Engineer: Which surface does this antibody Fv cover on its target, a gammaproteobacterial DUF5615 domain-containing protein?

Target: MLLIDENLSYKLAARLNNDFQDTVAVARLPSLGEGAPDTAVWEYAKEHGLTLLTKDKDFVDYWKRFGPPPKVIRLEIGNSRLQASEALVRNNKNLIFQFINTPQQGLLFLNGG

Starting Fv: VH: EVQLVESGGGLVQPGKSLKLSCEASGFNVRFNFMHWVRQAPGRGLESVAYIFPLEDSTKYADAVKGRFTVSRDNAKNLLFLQMNILKSEDTAMYYCARLDDSGGYWGQGTMVTVSS VL: DIQMTQSPSSLPASLGDRVTINCQASQDIGDDLNWYQQKPGKAPKLLIYYADSLADGVPSRFSGSGSGRDSSFTISSLESEDIGSYYCQQNYKNSSTFGPGTKLEIK

This is the structural model for those sequences.
């Protein structure tokens, strides 16, 4: 289950529909919503067993300090359009599923290649 | 593949209760925005009730508020609609649907007829 | 509550015609608008999400546009299989309301 951080386009969940059926954006959750602080997003993902999808380096720092859970996927694509984010995630579909399902892995970096 | 299968419809007298079920496969109801949508014969679509992903927050159409309850069983991957104090105007095809940002998936519907 | 209207309510058209259906919301909904097709006797099917994004597997002759309060749905060249009813649906800020529908009839 992917939780899409606000630093990614809110449309990304819909774009990934065929590959990632259980994906939710932070902005669509009643207890979080738009502008939720990173600490609230982190604790929410931990509580609900979600994997964070983000461009934000701060969640890498959270991972270093607090450890998994939650798992973190960091997209290293800078100020990229929705299509670039979608392509990066789709092109790494099998790697992402393996990461989510591997208990000892807590941080994954994806680069635009 | 995503599939939604409704059951529990039928003929029922006014004032009585009926519980609809929806079995989901290909995704988890826990993580998705789940809806009950109805369509009276020859009429348009009406959103009846919905339940938010991960949280037990729910919303209802004014016409059913206080009478209908949406719920889910995450372990069995089921969505429910408890319909109490049924009225003739509740006669409709009832669809289970996933209508969040990630898709628009619908079941085949289950017919509820409220008549004497 | 966000009220949705559609026009026209009924639309007779010929094969090959360009068809446009309009949808209006009672308030600004941004691009939180979807379009559904319902063929007779079948469940609705998603065609367009986020006002202008084509759902997977949907033919390119279908398109959507608009934002705010006004949105439109277009079939560039009508085919016989496009007969049915079309609904807009808003999902702005955790709500969901359907338009009254447009019945598309092939002459």
């Amino acid at each position: 289950m992917l939780l899409i951080d606000e630093n990614l386009s809110y449309k990304l969940a819909a774009r990934l529909n065929n590959d990632f059926q259980d994906t939710v954006a932070v902005a669509r959750l009643p207890s979080l919503g738009e502008g939720a602080p990173d600490t609230a997003v982190w604790e929410y993902a931990k509580e609900h067993g979600l994997t964070l999808l983000t461009k934000d380096k701060d969640f890498v720092d959270y991972w270093k300090r607090f450890g998994p859970p939650p798992k973190v996927i960091r997209l290293e694509i800078g100020n990229s359009r929705l299509q670039a984010s979608e392509a990066l995630v789709r092109n790494n579909k099998n790697l992402i599923f393996q990461f989510i399902n591997t208990p000892q892995q807590g941080l994954l970096f994806l680069n635009g290649g | 593949e995503v599939q939604l299968v409704e059951s529990g419809g039928g003929l029922v007298q006014p004032g009585k209760s009926l519980k609809l079920s929806c079995e989901a496969s290909g995704f988890n109801v826990r993580f998705n925005f789940m809806h009950w949508v109805r369509q009276a014969p020859g009429r348009g679509l009406e959103s009846v009730a919905y339940i938010f992903p991960l949280e037990d927050s729910t919303k209802y159409a004014d016409a059913v508020k206080g009478r209908f309850t949406v719920s889910r069983d995450n372990a069995k991957n089921l969505l429910f609609l408890q319909m109490n104090i049924l009225k003739s105007e509740d006669t409709a095809m009832y669809y289970c649907a996933r209508l969040d940002d990630s898709g628009g998936y619908w079941g085949q519907g289950t017919m509820v007829t409220v008549s004497s | 509550d966000i009220q949705m209207t559609q026009s026209p309510s009924s639309l007779p058209a010929s094969l090959g015609d360009r068809v446009t259906i309009n949808c209006q919301a009672s308030q600004d909904i941004g691009d939180d608008l979807n379009w559904y097709q319902q063929k007779p006797g079948k469940a609705p099917k998603l065609l367009i999400y986020y006002a202008d994004s084509l759902a997977d597997g949907v033919p390119s002759r279908f398109s959507g546009s608009g934002s705010g309060r006004d949105s439109s749905f277009t079939i560039s060249s009508l085919e016989s299989e496009d007969i049915g009813s079309y609904y807009c649906q808003q999902n702005y800020k955790n709500s969901s309301t359907f338009g009254p529908g447009t019945k598309l009839e092939i002459k």

Analyst: It covers a helical face from Y10 to N18, continues past Q21 and D22 to R28 and P30, and reaches Y44, H48 and L50. Numbering runs sequentially along each chain, with no antibody scheme. All structures and binding changes here are computed, not measured.

Engineer: Taking the starting design as parent, do heavy-chain L54Q and light-chain D32P hurt or help binding?

Analyst: They hurt badly in the prediction. In the parent, CDR-H2 L54 rests against target L29, Y44, H48 and L50, and CDR-L1 D32 forms a salt bridge with target R28. The variant has no reliable docking arrangement, so lost hydrophobic packing and lost charge are only plausible causes.

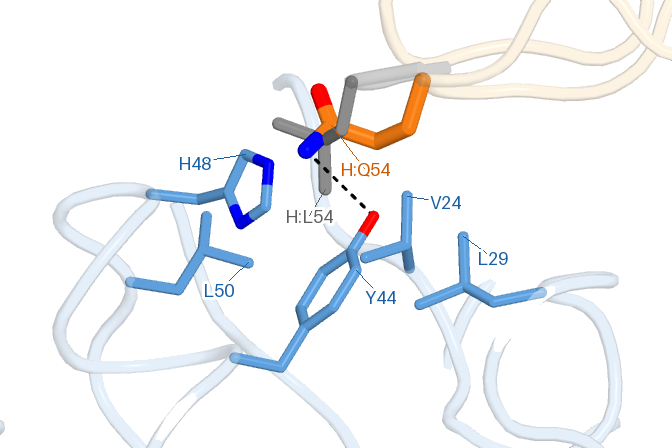
Heavy-chain L54Q near target L29, Y44, H48 and L50, with old side chains gray, new ones orange and target residues blue. Only one of the repeated predictions is pictured each time, with dashes for its possible hydrogen bonds; the text counts only contacts that most of the models share.

Engineer: Do light-chain D32E, Y50F and S53F make the association less stable?

Analyst: No, it is predicted to become more stable, and this variant becomes the parent. E32 keeps the bridge to target R28. In CDR-L2, F50 still contacts target Y10 and K11, while F53 covers target K11, R15 and L82, where serine only grazes R15. Burying those side chains' hydrocarbon portions may help, though no substitution is isolated.

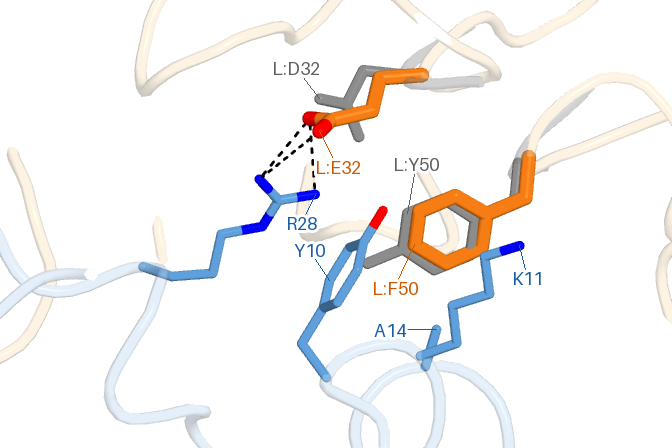
Light-chain Y50F and D32E with target Y10, K11, A14 and R28.

Engineer: What's the likely effect of heavy-chain S102M?

Analyst: Likely no real change, so the parent stays. This CDR-H3 residue keeps touching target A14 and exchanges a hydrogen bond to target N17 for packing, perhaps an even trade.

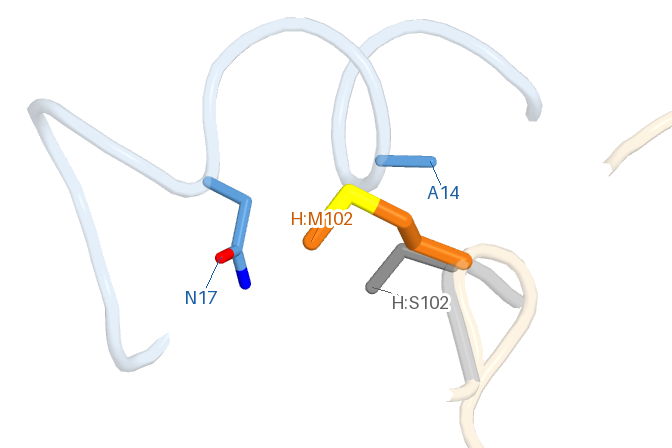
Heavy-chain S102M beside target A14 and N17.

Engineer: Is the variant with heavy-chain F27P and light-chain N94L a tighter or looser binder than the parent?

Analyst: Looser, as modelled. Position 27 only skims target Q21 and D22 either way, and L94 loses a faint contact with target R28. Heavy-chain R98 also loses its hydrogen bond to target Q21, possibly because proline reshapes neighboring CDR-H1.

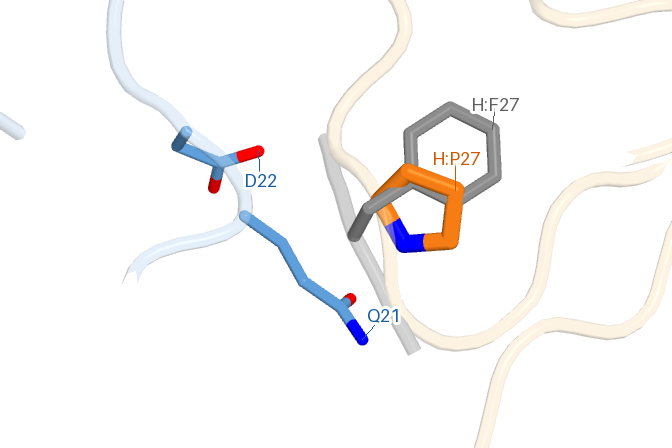
Heavy-chain F27P beside target Q21 and D22.

Engineer: Is light-chain F50Q with K93F and N94Q better, worse or a tie?

Analyst: Predicted worse. In CDR-L3, F93 gains packing on target Y10, A27 and E34, and Q94 hydrogen-bonds to the target backbone. But Q50 gives up the ring's packing on target Y10 and K11, and heavy-chain N28 and N32 lose hydrogen bonds to target D22. The losses apparently outweigh the gains.

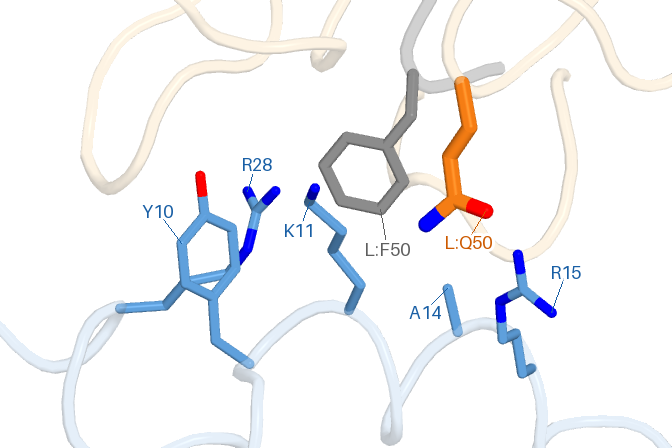
Light-chain F50Q with target Y10, K11, A14, R15 and R28.

Engineer: Do heavy-chain F33W and light-chain D31V hurt or help?

Analyst: They are predicted to hurt. The bulkier W33 loses the phenylalanine's contact with target R28, and uncharged V31 cannot keep the salt bridge to target K11. Either could matter.

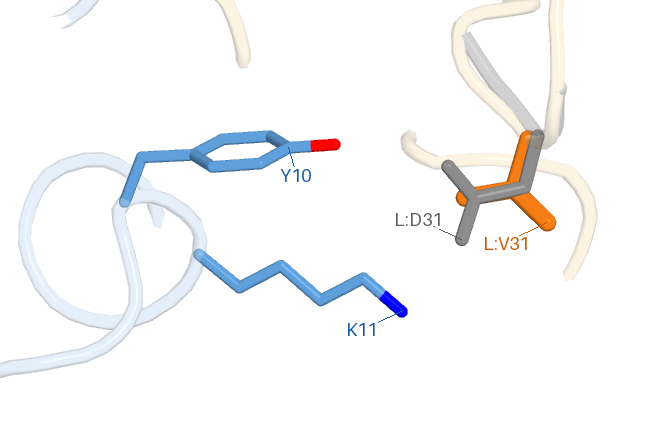
Light-chain D31V near target Y10 and K11.

Engineer: Do heavy-chain G103R and light-chain Y92D destabilize the complex?

Analyst: No, modelled stability rises, and both carry into the new parent. Neither original residue touches the target consistently, and R103 and D92 merely brush target N18 and R28, respectively. The benefit may be indirect: heavy-chain D100 replaces D101 in bridging to target R28, and heavy-chain S102 gains a backbone hydrogen bond with target A14.

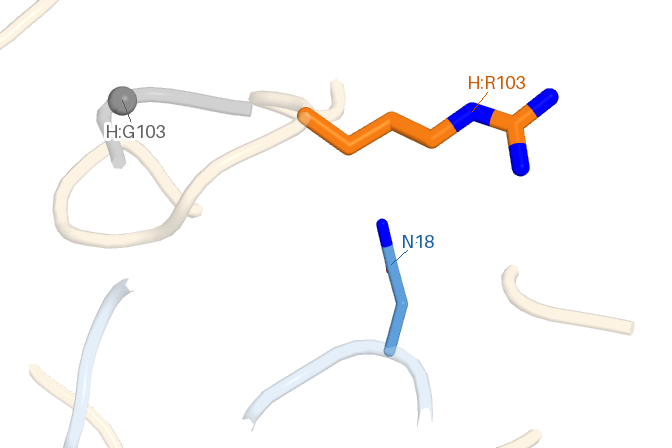
Heavy-chain G103R near target N18, with the old binder laid onto the new pose.

Engineer: What should we expect from heavy-chain Y105F with light-chain E32Q and Y49F?

Analyst: A large predicted loss in binding. Without their hydroxyls, positions 105 and 49 lose hydrogen bonds to target N18 and R15, respectively. Q32 hydrogen-bonds to target R28 instead of Y10, but has no charge to complement it. These polar losses probably add up.

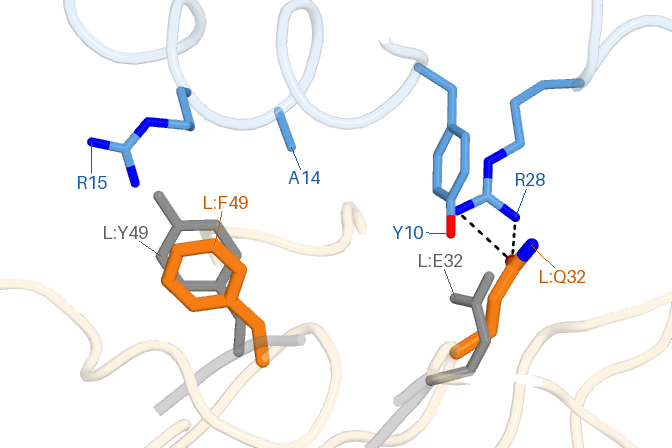
Light-chain E32Q and Y49F with target Y10, A14, R15 and R28.

Engineer: Do light-chain F50Y and F53S make a tighter or looser binder?

Analyst: Looser, by prediction. Y50 contacts target Y10, K11 and A14 just as phenylalanine does. S53, however, leaves target K11 and L82, and light-chain Y49 loses its hydrogen bond to target R15. That points toward position 53 without proving it.

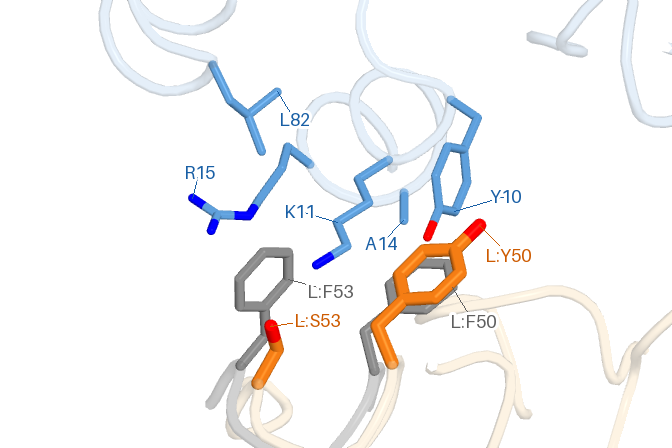
Light-chain F50Y and F53S with target Y10, K11, A14, R15 and L82.

Engineer: How would you tag heavy-chain R103P with light-chain F53S: better, worse or tie?

Analyst: Worse, as computed. Serine again gives up the ring's packing on target K11, R15 and L82. P103 makes only glancing contacts, and neighboring S102 loses its backbone bond with target A14, perhaps because proline constrains the loop.

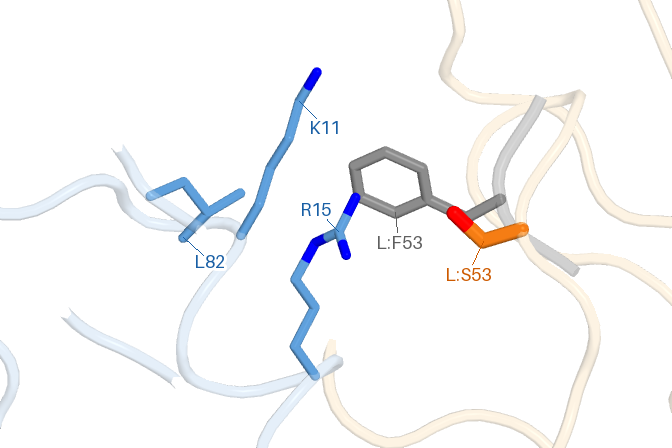
Light-chain F53S beside target K11, R15 and L82.

Engineer: Do heavy-chain F33V and R98E help or hurt?

Analyst: They sharply weaken predicted binding. The smaller V33 no longer reaches target R28, and E98 loses arginine's hydrogen bond to target Q21. Packing on target V24, P30 and L50 also erodes, suggesting a broader disturbance.

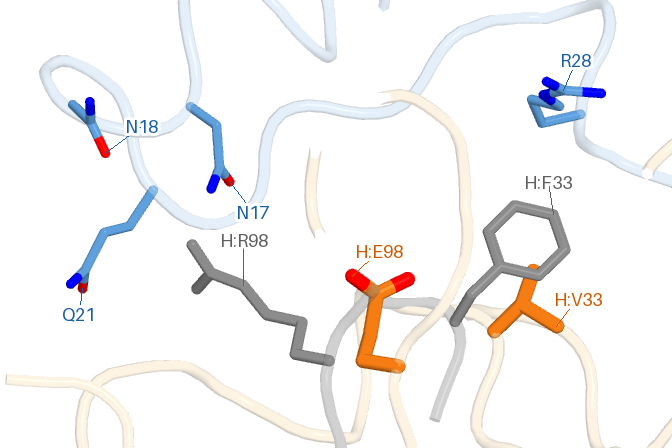
Heavy-chain R98E and F33V with target N17, N18, Q21 and R28.

Engineer: Is the association less stable with heavy-chain Y105M and light-chain Y49I?

Analyst: Yes, in the model. The tyrosines hydrogen-bond to target N18 and R15, and neither replacement keeps a lasting contact. Light-chain F53 also slips off target K11 and L82. Hydrophobic bulk seems a poor substitute for these hydroxyl-bearing rings.

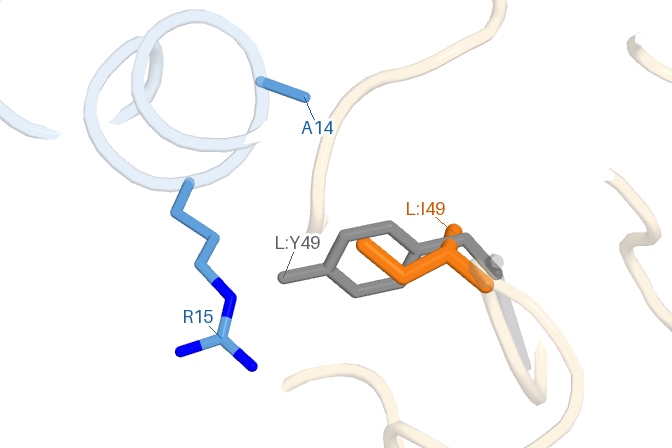
Light-chain Y49I near target A14 and R15.

Engineer: What is heavy-chain D101S likely to do?

Analyst: Predicted binding is essentially unchanged, and the parent is kept. Both residues lie against target N17, so the charge appears dispensable in this parent.

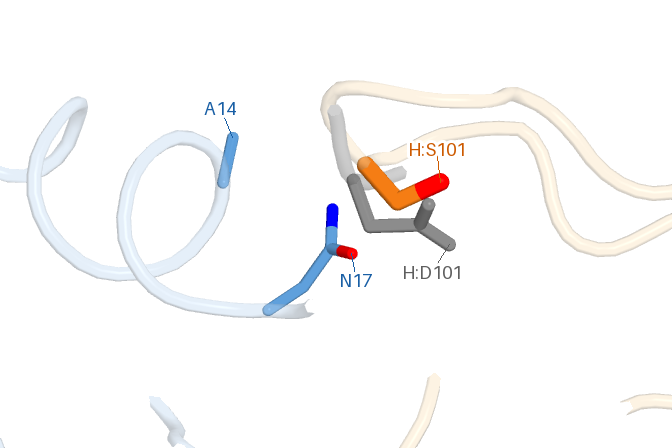
Heavy-chain D101S beside target A14 and N17.

Engineer: Is the light-chain K93P variant tighter or looser?

Analyst: Tighter in the prediction, making it the parent. Lysine's hydrogen bond to the backbone of target A27 gives way to proline packing on target R28, although heavy-chain D100 loses its bridge there. Proline may help by stiffening CDR-L3 and removing a positive charge near that arginine.

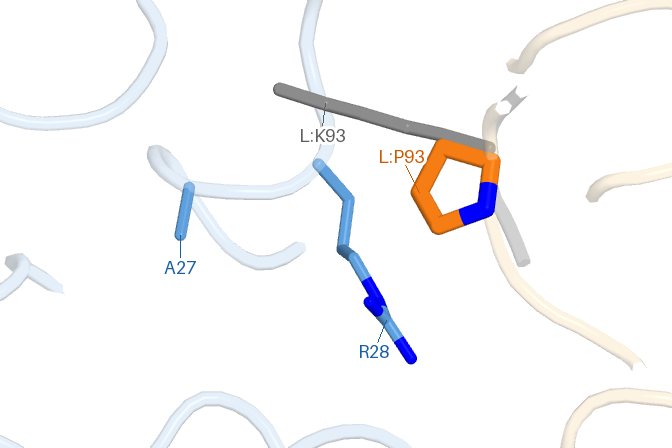
Light-chain K93P beside target A27 and R28.

Engineer: Better, worse or tie for heavy-chain R98D?

Analyst: Far worse, as modelled. Arginine hydrogen-bonds to target N18 and Q21, while aspartate holds neither, and heavy-chain N32 and S102 lose bonds to the same helix. This lone substitution suggests the site needs a long hydrogen-bond donor, consistent with the R98E variant.

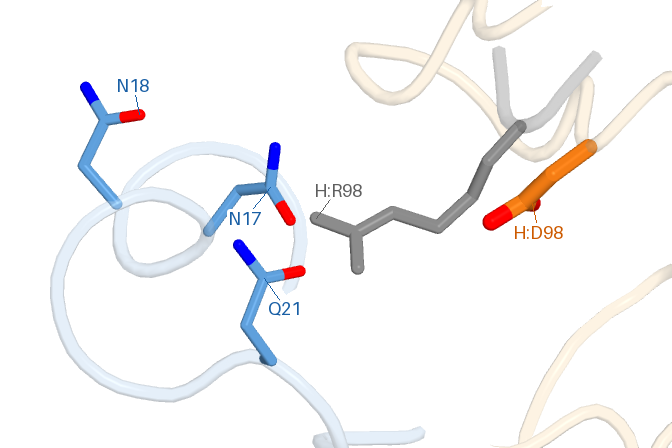
Heavy-chain R98D with target N17, N18 and Q21.

Engineer: Does heavy-chain D101N with light-chain F50Y and F53S hurt or help?

Analyst: It hurts predicted binding. N101 shifts from target N17 to A14, Y50 preserves the existing packing, and S53 loses hold of target K11, R15 and L82. The outcome matches the same light-chain pair earlier, leaving D101N's share unclear.

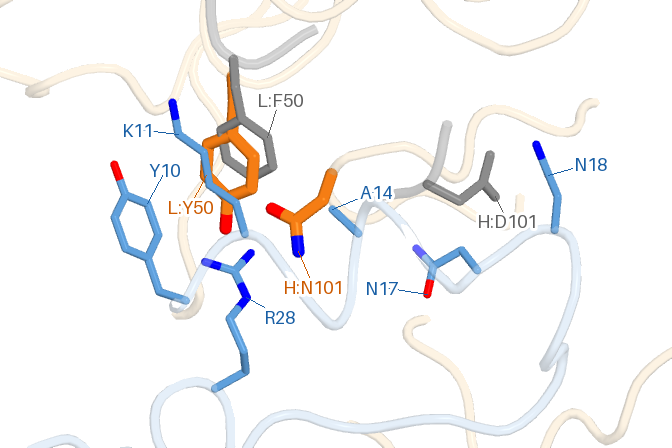
Light-chain F50Y and heavy-chain D101N with target Y10, K11, A14, N17, N18 and R28.

Engineer: Does heavy-chain D101W make the association less stable?

Analyst: Yes, predicted stability falls. Tryptophan leaves target N17 and spreads over target Y10, A14, A25 and R28, but heavy-chain N32 and R98 lose hydrogen bonds to target N17 and N18. Since serine is tolerated in the earlier parent, bulk probably displaces these neighbors.

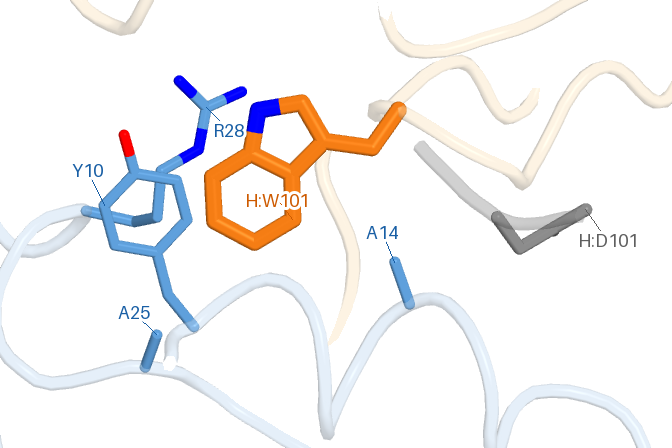
Heavy-chain D101W with target Y10, A14, A25 and R28, with the old binder laid onto the new pose.

Engineer: What's the likely effect of heavy-chain D100Y and light-chain D31Y?

Analyst: Likely a large loss in binding. D100 only skims target A14 and N17, whereas Y100 packs on target A14 and R28 and hydrogen-bonds to the backbone of target Y10. Y31 forfeits the salt bridge to target K11. Removing two acids near basic residues may contribute, but the contacts don't explain so large a drop.

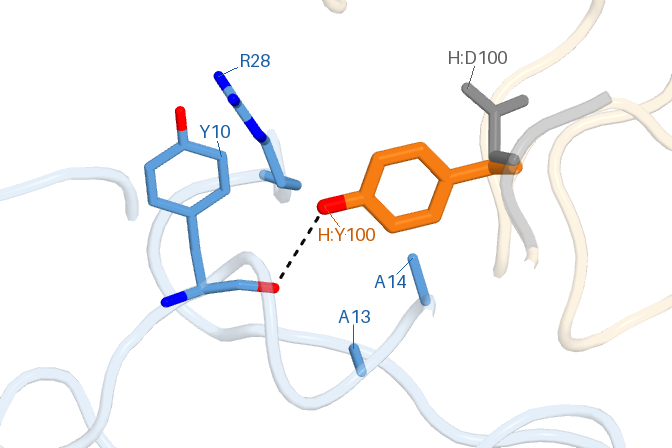
Heavy-chain D100Y with target Y10, A13, A14 and R28.

Engineer: Which design comes out best?

Analyst: The one with heavy-chain G103R and light-chain D32E, Y50F, S53F, Y92D and K93P. It is predicted to bind far better than the start, with a confidently modelled interface.

Final Fv: VH: EVQLVESGGGLVQPGKSLKLSCEASGFNVRFNFMHWVRQAPGRGLESVAYIFPLEDSTKYADAVKGRFTVSRDNAKNLLFLQMNILKSEDTAMYYCARLDDSRGYWGQGTMVTVSS VL: DIQMTQSPSSLPASLGDRVTINCQASQDIGDELNWYQQKPGKAPKLLIYFADFLADGVPSRFSGSGSGRDSSFTISSLESEDIGSYYCQQNDPNSSTFGPGTKLEIK

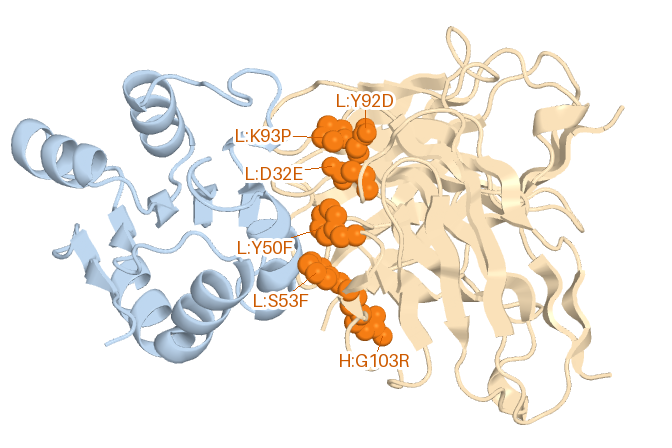
The final complex, with the target pale blue, the binder pale orange and side chains differing from the start as orange spheres.

Engineer: So what does this target want from a binder?

Analyst: The predictions favor light-chain aromatics at 50 and 53 covering target Y10, K11, A14, R15 and L82, acids at 31 and 32 facing target K11 and R28, and proline at 93 against R28. They favor hydrogen-bonding side chains along the target helix and just beyond: light-chain Y49 for R15, heavy-chain Y105 for N18, and most clearly heavy-chain R98 for N18 and Q21.

The best model also keeps heavy-chain N28 and N32 on target D22, F33 on target R28, hydrophobic L54 among target V24, L29, Y44 and H48, and E55 bonded to target S31 and Y44. Much of this rests on combined substitutions, so individual contributions remain uncertain. The predictions argue against an acid at heavy-chain 98, a bulky ring at heavy-chain 101, serine at light-chain 53, and trading established polar contacts for extra packing.